User: How does an antibody grip a surface where charged side chains sit among greasy ones, and both must be satisfied at once? My target is a WGR domain-containing protein, possibly just one domain of it.

Target sequence: MSLQSTSHDLYVHTYLGYQASIYVLWGASDESPTGMLVEVGKPGGTPRTLRASRQFSSSTEAILEGKVMAEQYVQNQASRA

Starting antibody Fv: VH: EVQLVESGGGLVKPGGSLKLSCAASGFTFSDYDMSWVRQTPEKRLEWVAMIWDDGSDTYYPDSVKGRFTISRDNAKNTLYLQMSSLRSEDTAMYYCAREESRKGFDYWGQGTLVTVSA VL: DIQMTQSPASQSASLGESVTITCLASQTVLDYLAWYQQKPGKSPQLLIYAADKLADGVPSRFSGSGSGTKFSFKISSLQAEDFVSYYCQQFVSDHFTFGGGTKLEIK

Backbone model:
Amino acid sequence: MSLQSTSHDLYVHTYLGYQASIYVLWGASDESPTGMLVEVGKPGGTPRTLRASRQFSSSTEAILEGKVMAEQYVQNQASRA
Amino acid sequence: EVQLVESGGGLVKPGGSLKLSCAASGFTFSDYDMSWVRQTPEKRLEWVAMIWDDGSDTYYPDSVKGRFTISRDNAKNTLYLQMSSLRSEDTAMYYCAREESRKGFDYWGQGTLVTVSA
Amino acid sequence: DIQMTQSPASQSASLGESVTITCLASQTVLDYLAWYQQKPGKSPQLLIYAADKLADGVPSRFSGSGSGTKFSFKISSLQAEDFVSYYCQQFVSDHFTFGGGTKLEIK
């Protein structure tokens, strides 16, 4: 079992020393997610908010996209260092 | 003291173009995401553009996408909004706003008025 | 886009009373919800962020509550300067949206 989407619609991902909190967003009457938000940063630092506003087929799809977005952001930050 | 000062507003005919500027001072401009937010004559607030602190990403609502372009020059501490194909519904007070992470818009300029009228 | 439905559109009250303003979101905005005050002829000013946290320098008579889709903003012990306009705003999506506003008028 992964440490992803729980009854709180939150999945925490760690990548290259960054922590990404991935929130799955639901519409009022929806059977599927309508968006996703990621907060990614180093512990104690100011996080970057990443957002996607679209219909996802499942919370699993939303979480996987959030992980990709977080990892791409972190890789871009590391290449600037 | 944080200051945001907009300029470049004025009267323009439908289909015309206008470029707004926002001069920032009192903070490290390159550390903050920036937005343009407009207020219509009916007092409705509408967000119209956002740009990341380093200029790498931009976002627009559908109502202005393809017509408005947000940009920034971090060396000059200046935010810009290039508006084209202007319509009467674009008439508004345009505010420059600073986004503090996870807090929304913590500082706003005084606004510059754009009037689109035949 | 996430629709923010703010009510009431206007409210009359007397000095020293308390008022509550409500925002409903068409889908969850988590706690990514801010409240702004706007005095006539001035730009908006941030009062509340993260649904319930006071911005720096904001008097404690202002408070916010809620999460998800329903949010409340309360002013306790109304002062003369509080009879102005208020807006909620979500910043959870990449298309930020505001409530329609509430004008508070002295009775």
């Amino acid at each position: 079992m992964s440490l992803q989407s729980t009854s709180h619609d939150l999945y925490v991902h760690t990548y290259l020393g960054y922590q990404a909190s991935i929130y799955v967003l639901w519409g009022a009457s929806d059977e599927s997610p309508t968006g996703m938000l990621v907060e990614v940063g180093k512990p104690g630092g100011t996080p970057r908010t990443l957002r996607a506003s679209r219909q996802f087929s499942s919370s699993t799809e939303a979480i996987l996209e959030g992980k990709v977005m977080a990892e791409q952001y972190v890789q871009n930050q590391a290449s600037r260092a | 003291e944080v200051q945001l000062v907009e300029s470049g507003g004025g009267l323009v005919k439908p289909g015309g173009s206008l470029k707004l500027s926002c001069a920032a001072s009192g903070f490290t401009f390159s550390d903050y995401d920036m937005s343009w937010v407009r207020q219509t004559p009916e007092k409705r607030l509408e967000w119209v553009a956002m740009i990341w602190d380093d200029g790498s990403d931009t976002y627009y609502p559908d109502s202005v996408k393809g017509r408005f372009t947000i940009s920034r020059d971090n060396a000059k501490n200046t935010l810009y909004l290039q508006m084209s194909s202007l319509r009467s519904e674009d008439t508004a007070m345009y505010y420059c706003a600073r986004e503090e992470s996870r807090k929304g818009f913590d500082y706003w300029g005084q606004g510059t008025l754009v009037t689109v009228s035949a | 886009d996430i629709q923010m439905t703010q009510s009431p559109a206007s409210q009359s009250a007397s000095l020293g009373e308390s008022v509550t303003i409500t925002c409903l979101a068409s889908q969850t905005v988590l706690d990514y919800l801010a409240w702004y005050q706007q005095k006539p002829g001035k730009s908006p000013q941030l009062l509340i962020y993260a649904a319930d946290k006071l911005a720096d320098g904001v008097p404690s008579r202002f408070s916010g509550s809620g999460s998800g889709t329903k949010f409340s903003f309360k002013i306790s012990s109304l002062q003369a300067e509080d009879f102005v306009s208020y807006y909620c705003q979500q910043f959870v999506s990449d298309h930020f949206t505001f409530g329609g506003g509430t004008k508070l008028e002295i009775k």

Advisor: It needs polar partners for the strand residues E39, R48 and R51, and nonpolar cover for Y23, L25 and L37. All structures and binding effects here come from computation, not measurement. Numbering is sequential along each chain; antibody residues carry VH or VL, and the rest are the target's.

User: What do VH R102K and VL F91S do to binding?

Advisor: They strengthen predicted binding, making this the current lead. In CDR-H3, lysine keeps the salt bridge to E39 but gives up arginine's packing on E39 and P47. In CDR-L3, serine preserves the hydrogen bond to R51, which needs only the backbone. VL Y32 gains a hydrogen bond to T49, which may help, though neither mutation can be credited alone.

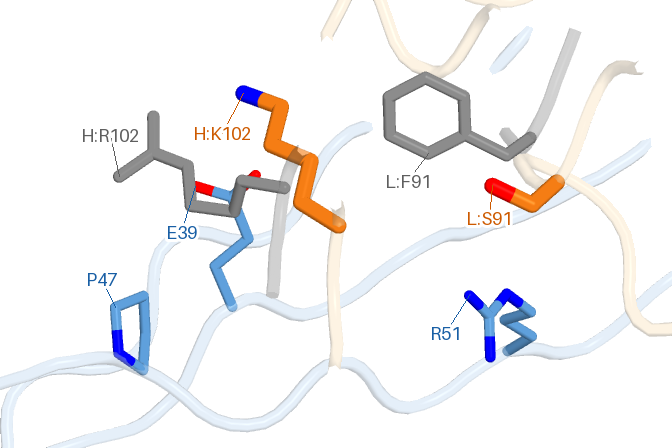
VH R102K and VL F91S near E39, P47 and R51, with old side chains gray, new ones orange and target residues blue. The close-ups each come from a single predicted structure, whose polar contacts are dashed; only those that persist from model to model count as bonds in the text.

User: Should I expect VH E99K with VL S91W, V92Y and D94L to leave binding intact, or change it?

Advisor: Expect a change, much for the worse, with no reliable pose. In the lead, VH E99 pairs with R51, while the three CDR-L3 residues contact R51, L37 and S53. Lysine probably repels R51, and the bulkier side chains may crowd it.

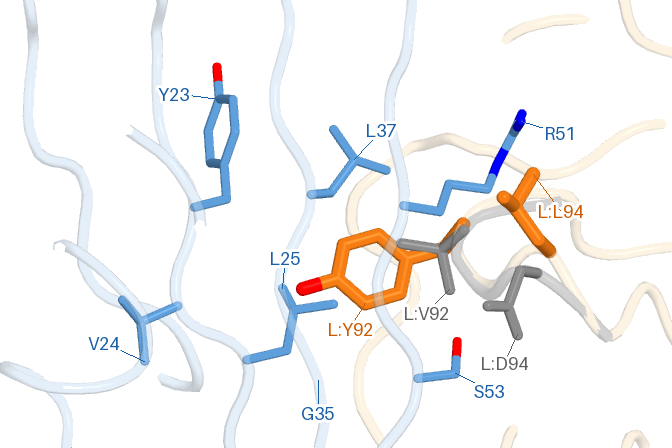
VL D94L and V92Y, overlaid on the lead's pose, near L25, L37, R51 and S53.

User: What is your best estimate for VH W52K with VL L30S?

Advisor: They weaken binding greatly, by this estimate, and the placement becomes uncertain. VH W52 in CDR-H2 lies against R48 and L50, and VL L30 in CDR-L1 covers H8, Y23 and L25. Lysine brings like charge toward R48 and serine removes nonpolar cover; either could be costly.

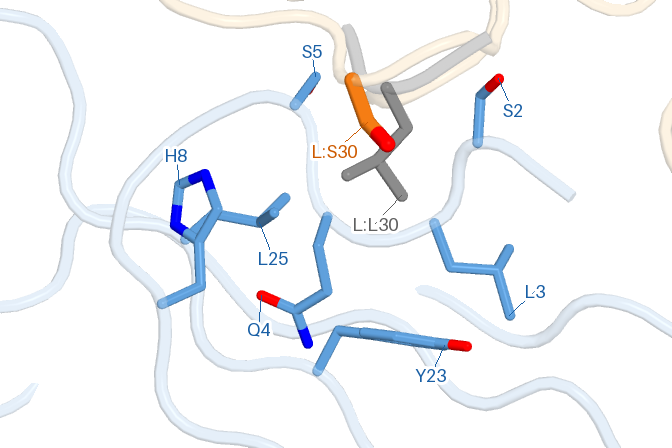
VL L30S beside H8, Y23 and L25.

User: Does the VL S93Y variant hold onto the target as well as the lead?

Advisor: No, it is predicted to hold less well. Serine only grazes R51 and S53, whereas tyrosine packs against L25 and S53. But the pose shifts, breaking the VH E99 salt bridge to R51 and VL Y32's contacts with T49. In this setting, the ring seems to cost more than it adds.

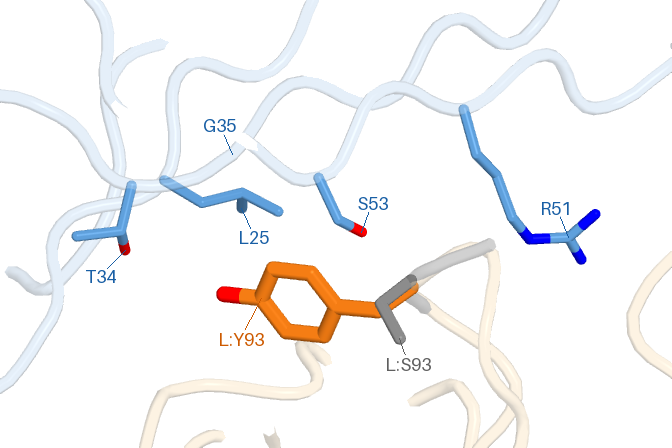
VL S93Y among L25, T34, R51 and S53.

User: Does VH W52E with VL Y32F, V92L and S93L improve binding?

Advisor: No, predicted binding is far worse, and no convincing complex forms. VL Y32, in CDR-L1, hydrogen-bonds to E39 and T49, which phenylalanine cannot do. VH W52's packing and the fit of VL V92 against L37 are altered too, so the cause is unresolved.

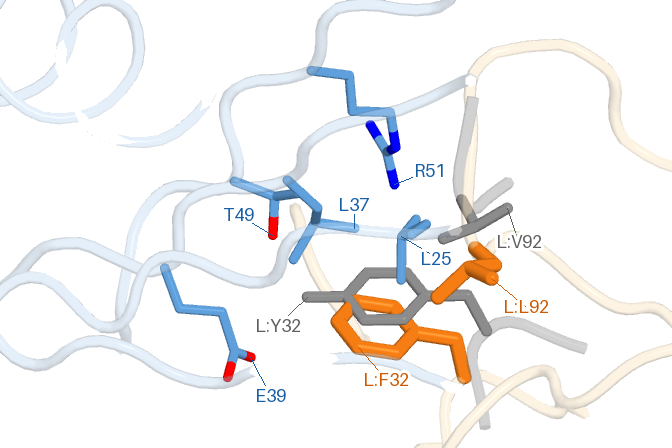
VL Y32F and V92L near L37, E39, T49 and R51.

User: What does VL Y32Q do by itself?

Advisor: It weakens modelled binding. Tyrosine rests on L37, E39 and T49 and hydrogen-bonds to the latter two; glutamine merely brushes L37, E39 and R51. New VH contacts do not compensate. Polarity alone seems insufficient without the ring's reach and flat face.

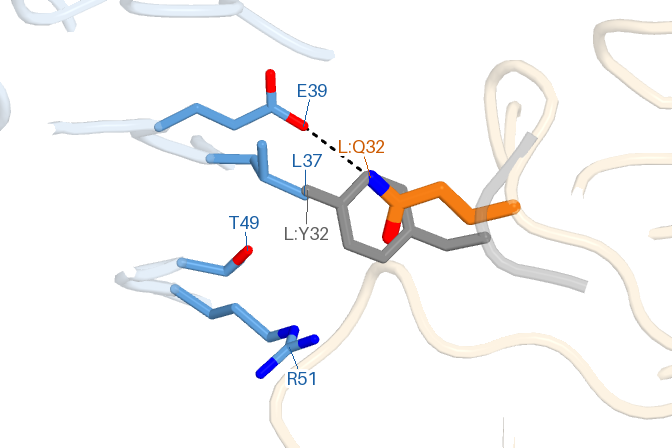
VL Y32Q facing L37, E39, T49 and R51.

User: Should I expect VL Y32L and V92F to change binding?

Advisor: Yes, the prediction is much worse and offers no dependable pose. Both original residues touch L37. Leucine cannot make tyrosine's hydrogen bonds, and phenylalanine may be too large for valine's place.

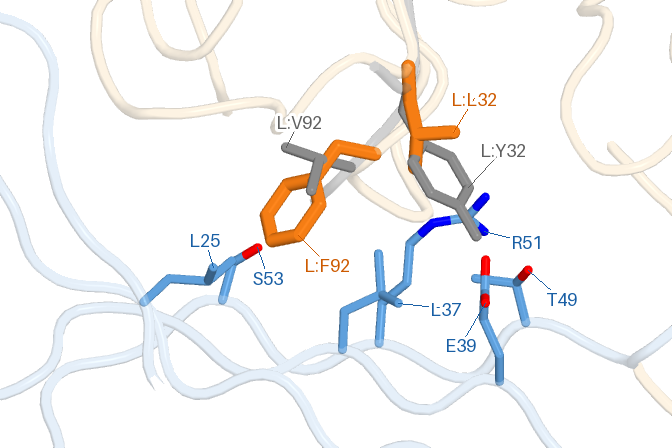
VL V92F and Y32L around L25, L37, E39 and T49.

User: Could you estimate whether VL D31W, Y32P, V92I and S93R strengthen, weaken or preserve binding?

Advisor: They weaken it severely, by this estimate, leaving the pose unsettled. VL D31 has no stable contact to lose, but proline removes VL Y32's ring and hydroxyl and may bend the loop. Arginine at VL 93 also puts positive charge near R51.

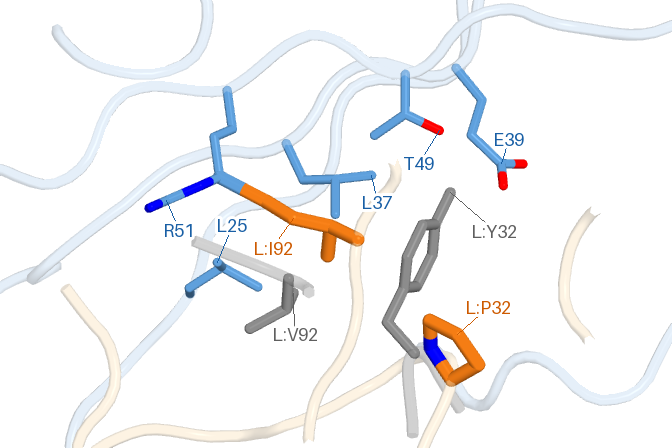
VL Y32P and V92I near L25, L37, E39 and R51.

User: With VH W52E, D54N and S101D plus VL Y32F, does the antibody hold on as well?

Advisor: No, its predicted hold is far weaker. VH E52 hardly reaches R48, and VH N54 loses the salt bridge to R80. VL F32 still packs on L37 and E39, but without hydrogen bonds. VH D101 trades a bond to P47's backbone for contacts with R48 and T49, apparently too little to offset the losses.

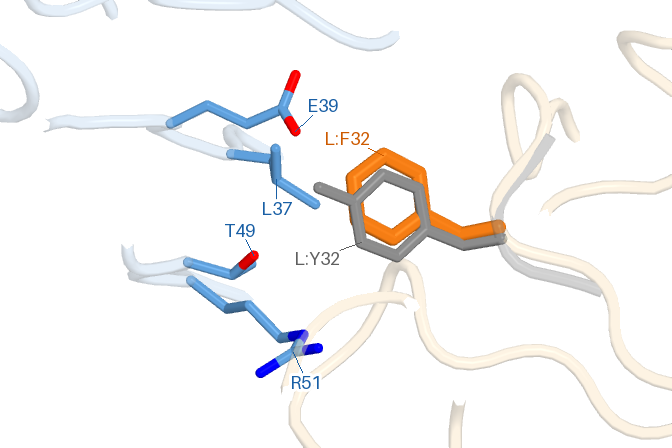
VL Y32F beside L37, E39, T49 and R51.

User: Do VH D33Y and D54Q improve binding?

Advisor: No, they make predicted binding worse. In CDR-H1, tyrosine replaces a salt bridge to R48 with packing, while glutamine in CDR-H2 loses the one to R80. VH D31 and VH D53 take over R80, so the lost pairing with R48 may matter more.

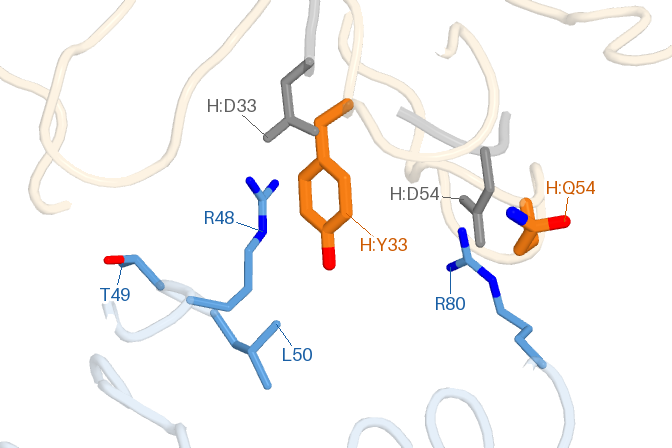
VH D33Y and D54Q near R48, L50 and R80.

User: What do VH D53H and D54L with VL D31L and Y32F do?

Advisor: They sharply weaken computed binding, with no trustworthy pose. Two acids disappear from the loop facing R48 and R80, along with the VL Y32 hydroxyl that bonds to E39 and T49. Both losses plausibly contribute.

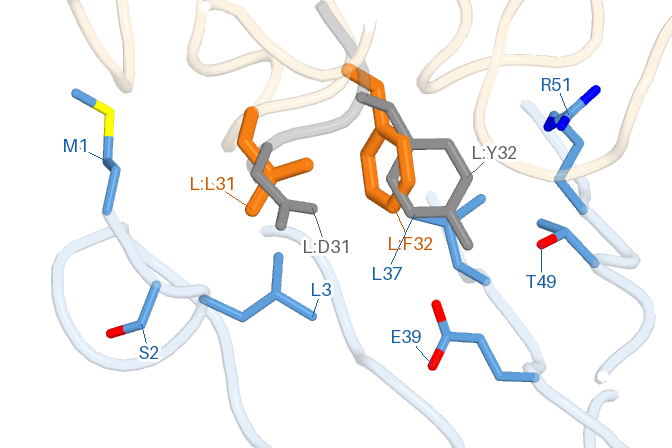
VL Y32F and D31L near L37, E39 and T49.

User: Should I expect VH S101G with VL T28K, V92A and F96H to leave binding intact?

Advisor: No, expect a change for the worse. VL K28 leaves threonine's contacts with S7 and L25 to meet W26 and form a salt bridge with D30. Meanwhile, glycine drops the bond to P47, alanine loosens contact with L37, and histidine withdraws from R51. The VH E99 bridge to R51 also breaks, so gains at the edge seem outweighed by losses at the centre.

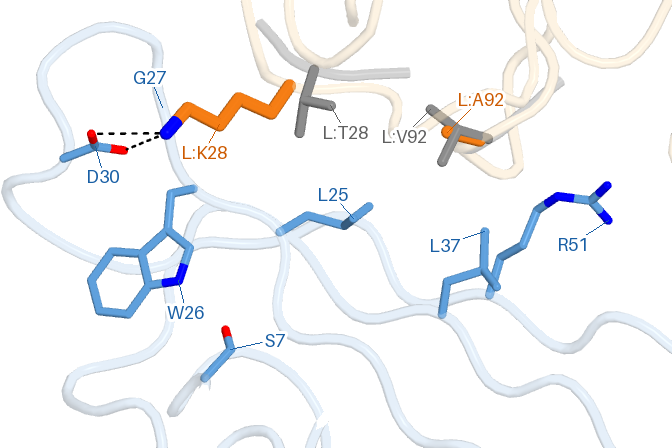
VL T28K and V92A with S7, W26, D30 and L37.

User: What is your best estimate for VL S93A?

Advisor: It preserves binding, by this estimate, and the lead stays unchanged. Alanine, like serine, makes only glancing contact with R51 and S53, suggesting that the hydroxyl contributes little.

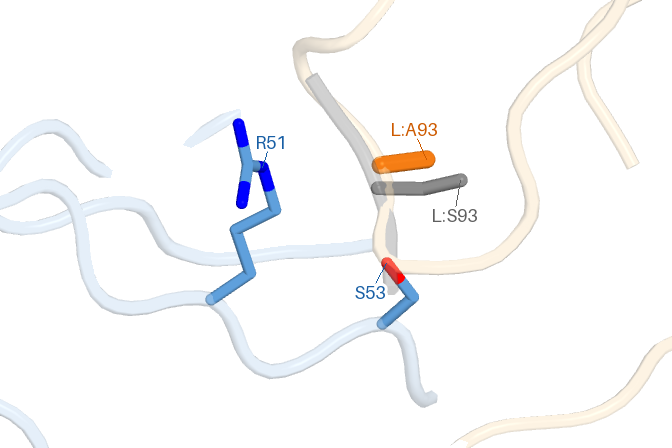
VL S93A next to R51 and S53.

User: Does the variant with VH D57N and VL V92A, S93Y and D94T hold on as well?

Advisor: Yes, and even better in the prediction, so it becomes the current lead. VL Y93 now lies across L25, T34, G35 and S53 and hydrogen-bonds to T34. VL T94 keeps both hydrogen bonds to S53, though it stops packing on R51. VL A92 makes only light contact, VH N57 makes no lasting one, and VH D53 regains a salt bridge to R48. Since VL S93Y fares worse alone, smaller neighbours may let the ring settle, but that is an inference.

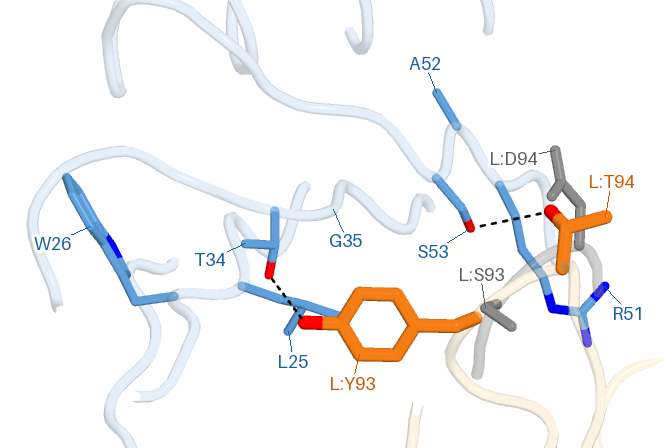
VL S93Y and D94T near L25, T34, G35 and S53.

User: Do VL L30Y and Y32F improve binding?

Advisor: No, they make predicted binding far worse, with no credible pose. Tyrosine may overfill leucine's place against H8, Y23 and L25, while phenylalanine again lacks the hydroxyl for E39 and T49.

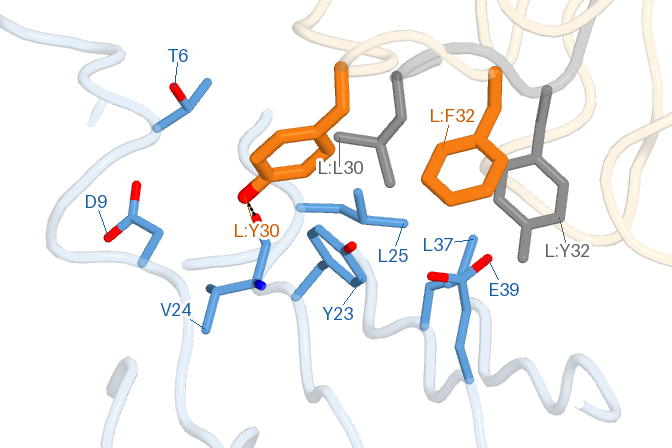
VL L30Y and Y32F near Y23, L25, L37 and E39.

User: What does VH W52L do to binding?

Advisor: It strengthens predicted binding and becomes the current lead. Tryptophan packs only on L50 by now, and leucine just skims R48, so the contacts do not explain the gain. The large ring is evidently dispensable in this setting.

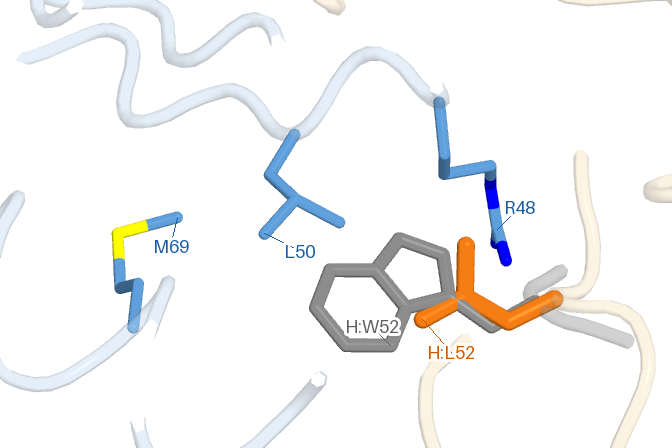
VH W52L near R48, L50 and M69.

User: Should I expect VH S56D and VL K53N to change binding?

Advisor: They should leave it intact, with predicted binding about the same. These CDR-H2 and CDR-L2 positions have no persistent target contact before or after, and neither mutation is kept.

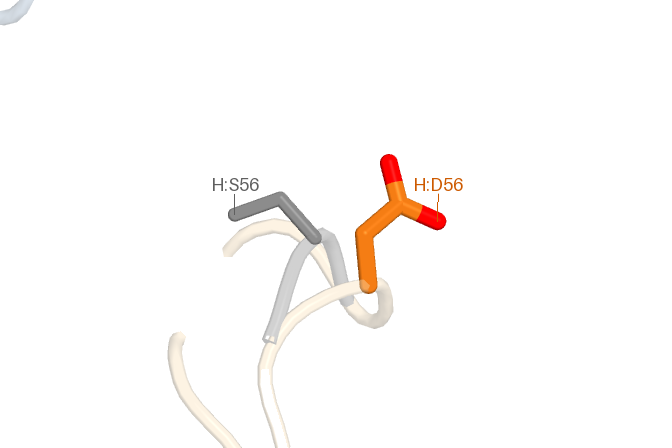
VH S56D, with no target residue close enough to draw.

User: Which design is best overall, and what does this target want?

Advisor: The best carries VH W52L, D57N and R102K with VL F91S, V92A, S93Y and D94T. It is predicted to bind far better than the start, with a confidently modelled interface.

Final sequences: VH: EVQLVESGGGLVKPGGSLKLSCAASGFTFSDYDMSWVRQTPEKRLEWVAMILDDGSNTYYPDSVKGRFTISRDNAKNTLYLQMSSLRSEDTAMYYCAREESKKGFDYWGQGTLVTVSA VL: DIQMTQSPASQSASLGESVTITCLASQTVLDYLAWYQQKPGKSPQLLIYAADKLADGVPSRFSGSGSGTKFSFKISSLQAEDFVSYYCQQSAYTHFTFGGGTKLEIK

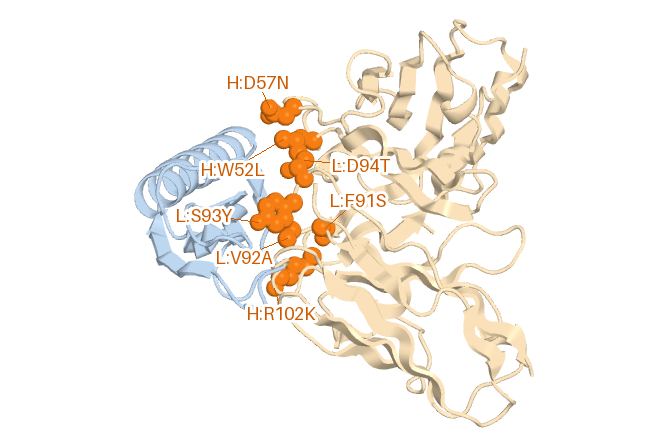
The final complex, with the target pale blue, the antibody pale orange and mutated side chains as orange spheres.

The predictions favor matched charges: acids at VH 33 and 53 for R48, glutamate at VH 99 for R51, and lysine at VH 102 for E39. They favor tyrosine at VL 32, whose ring covers L37 while its hydroxyl reaches E39 and T49. Every design replacing it fares worse, though only glutamine is tried alone.

Nonpolar cover comes from VL L30 on H8, Y23 and L25, and from VL F96 against R51. Tyrosine at VL 93 suits the patch around L25 and T34 in the design that also has VL A92 and T94. Small polar residues complete the interface, with VL S91 bonding to R51 through its backbone, VL T94 to S53 and VH S101 to P47. At VH 52, leucine is favored over tryptophan.

The predictions argue against positive charge near R48 or R51, stripping the acids that face them, and extra bulk at VL 92, although these warnings rest on combined mutations. Be wary, too, of any new contact that pulls VH E99 away from R51.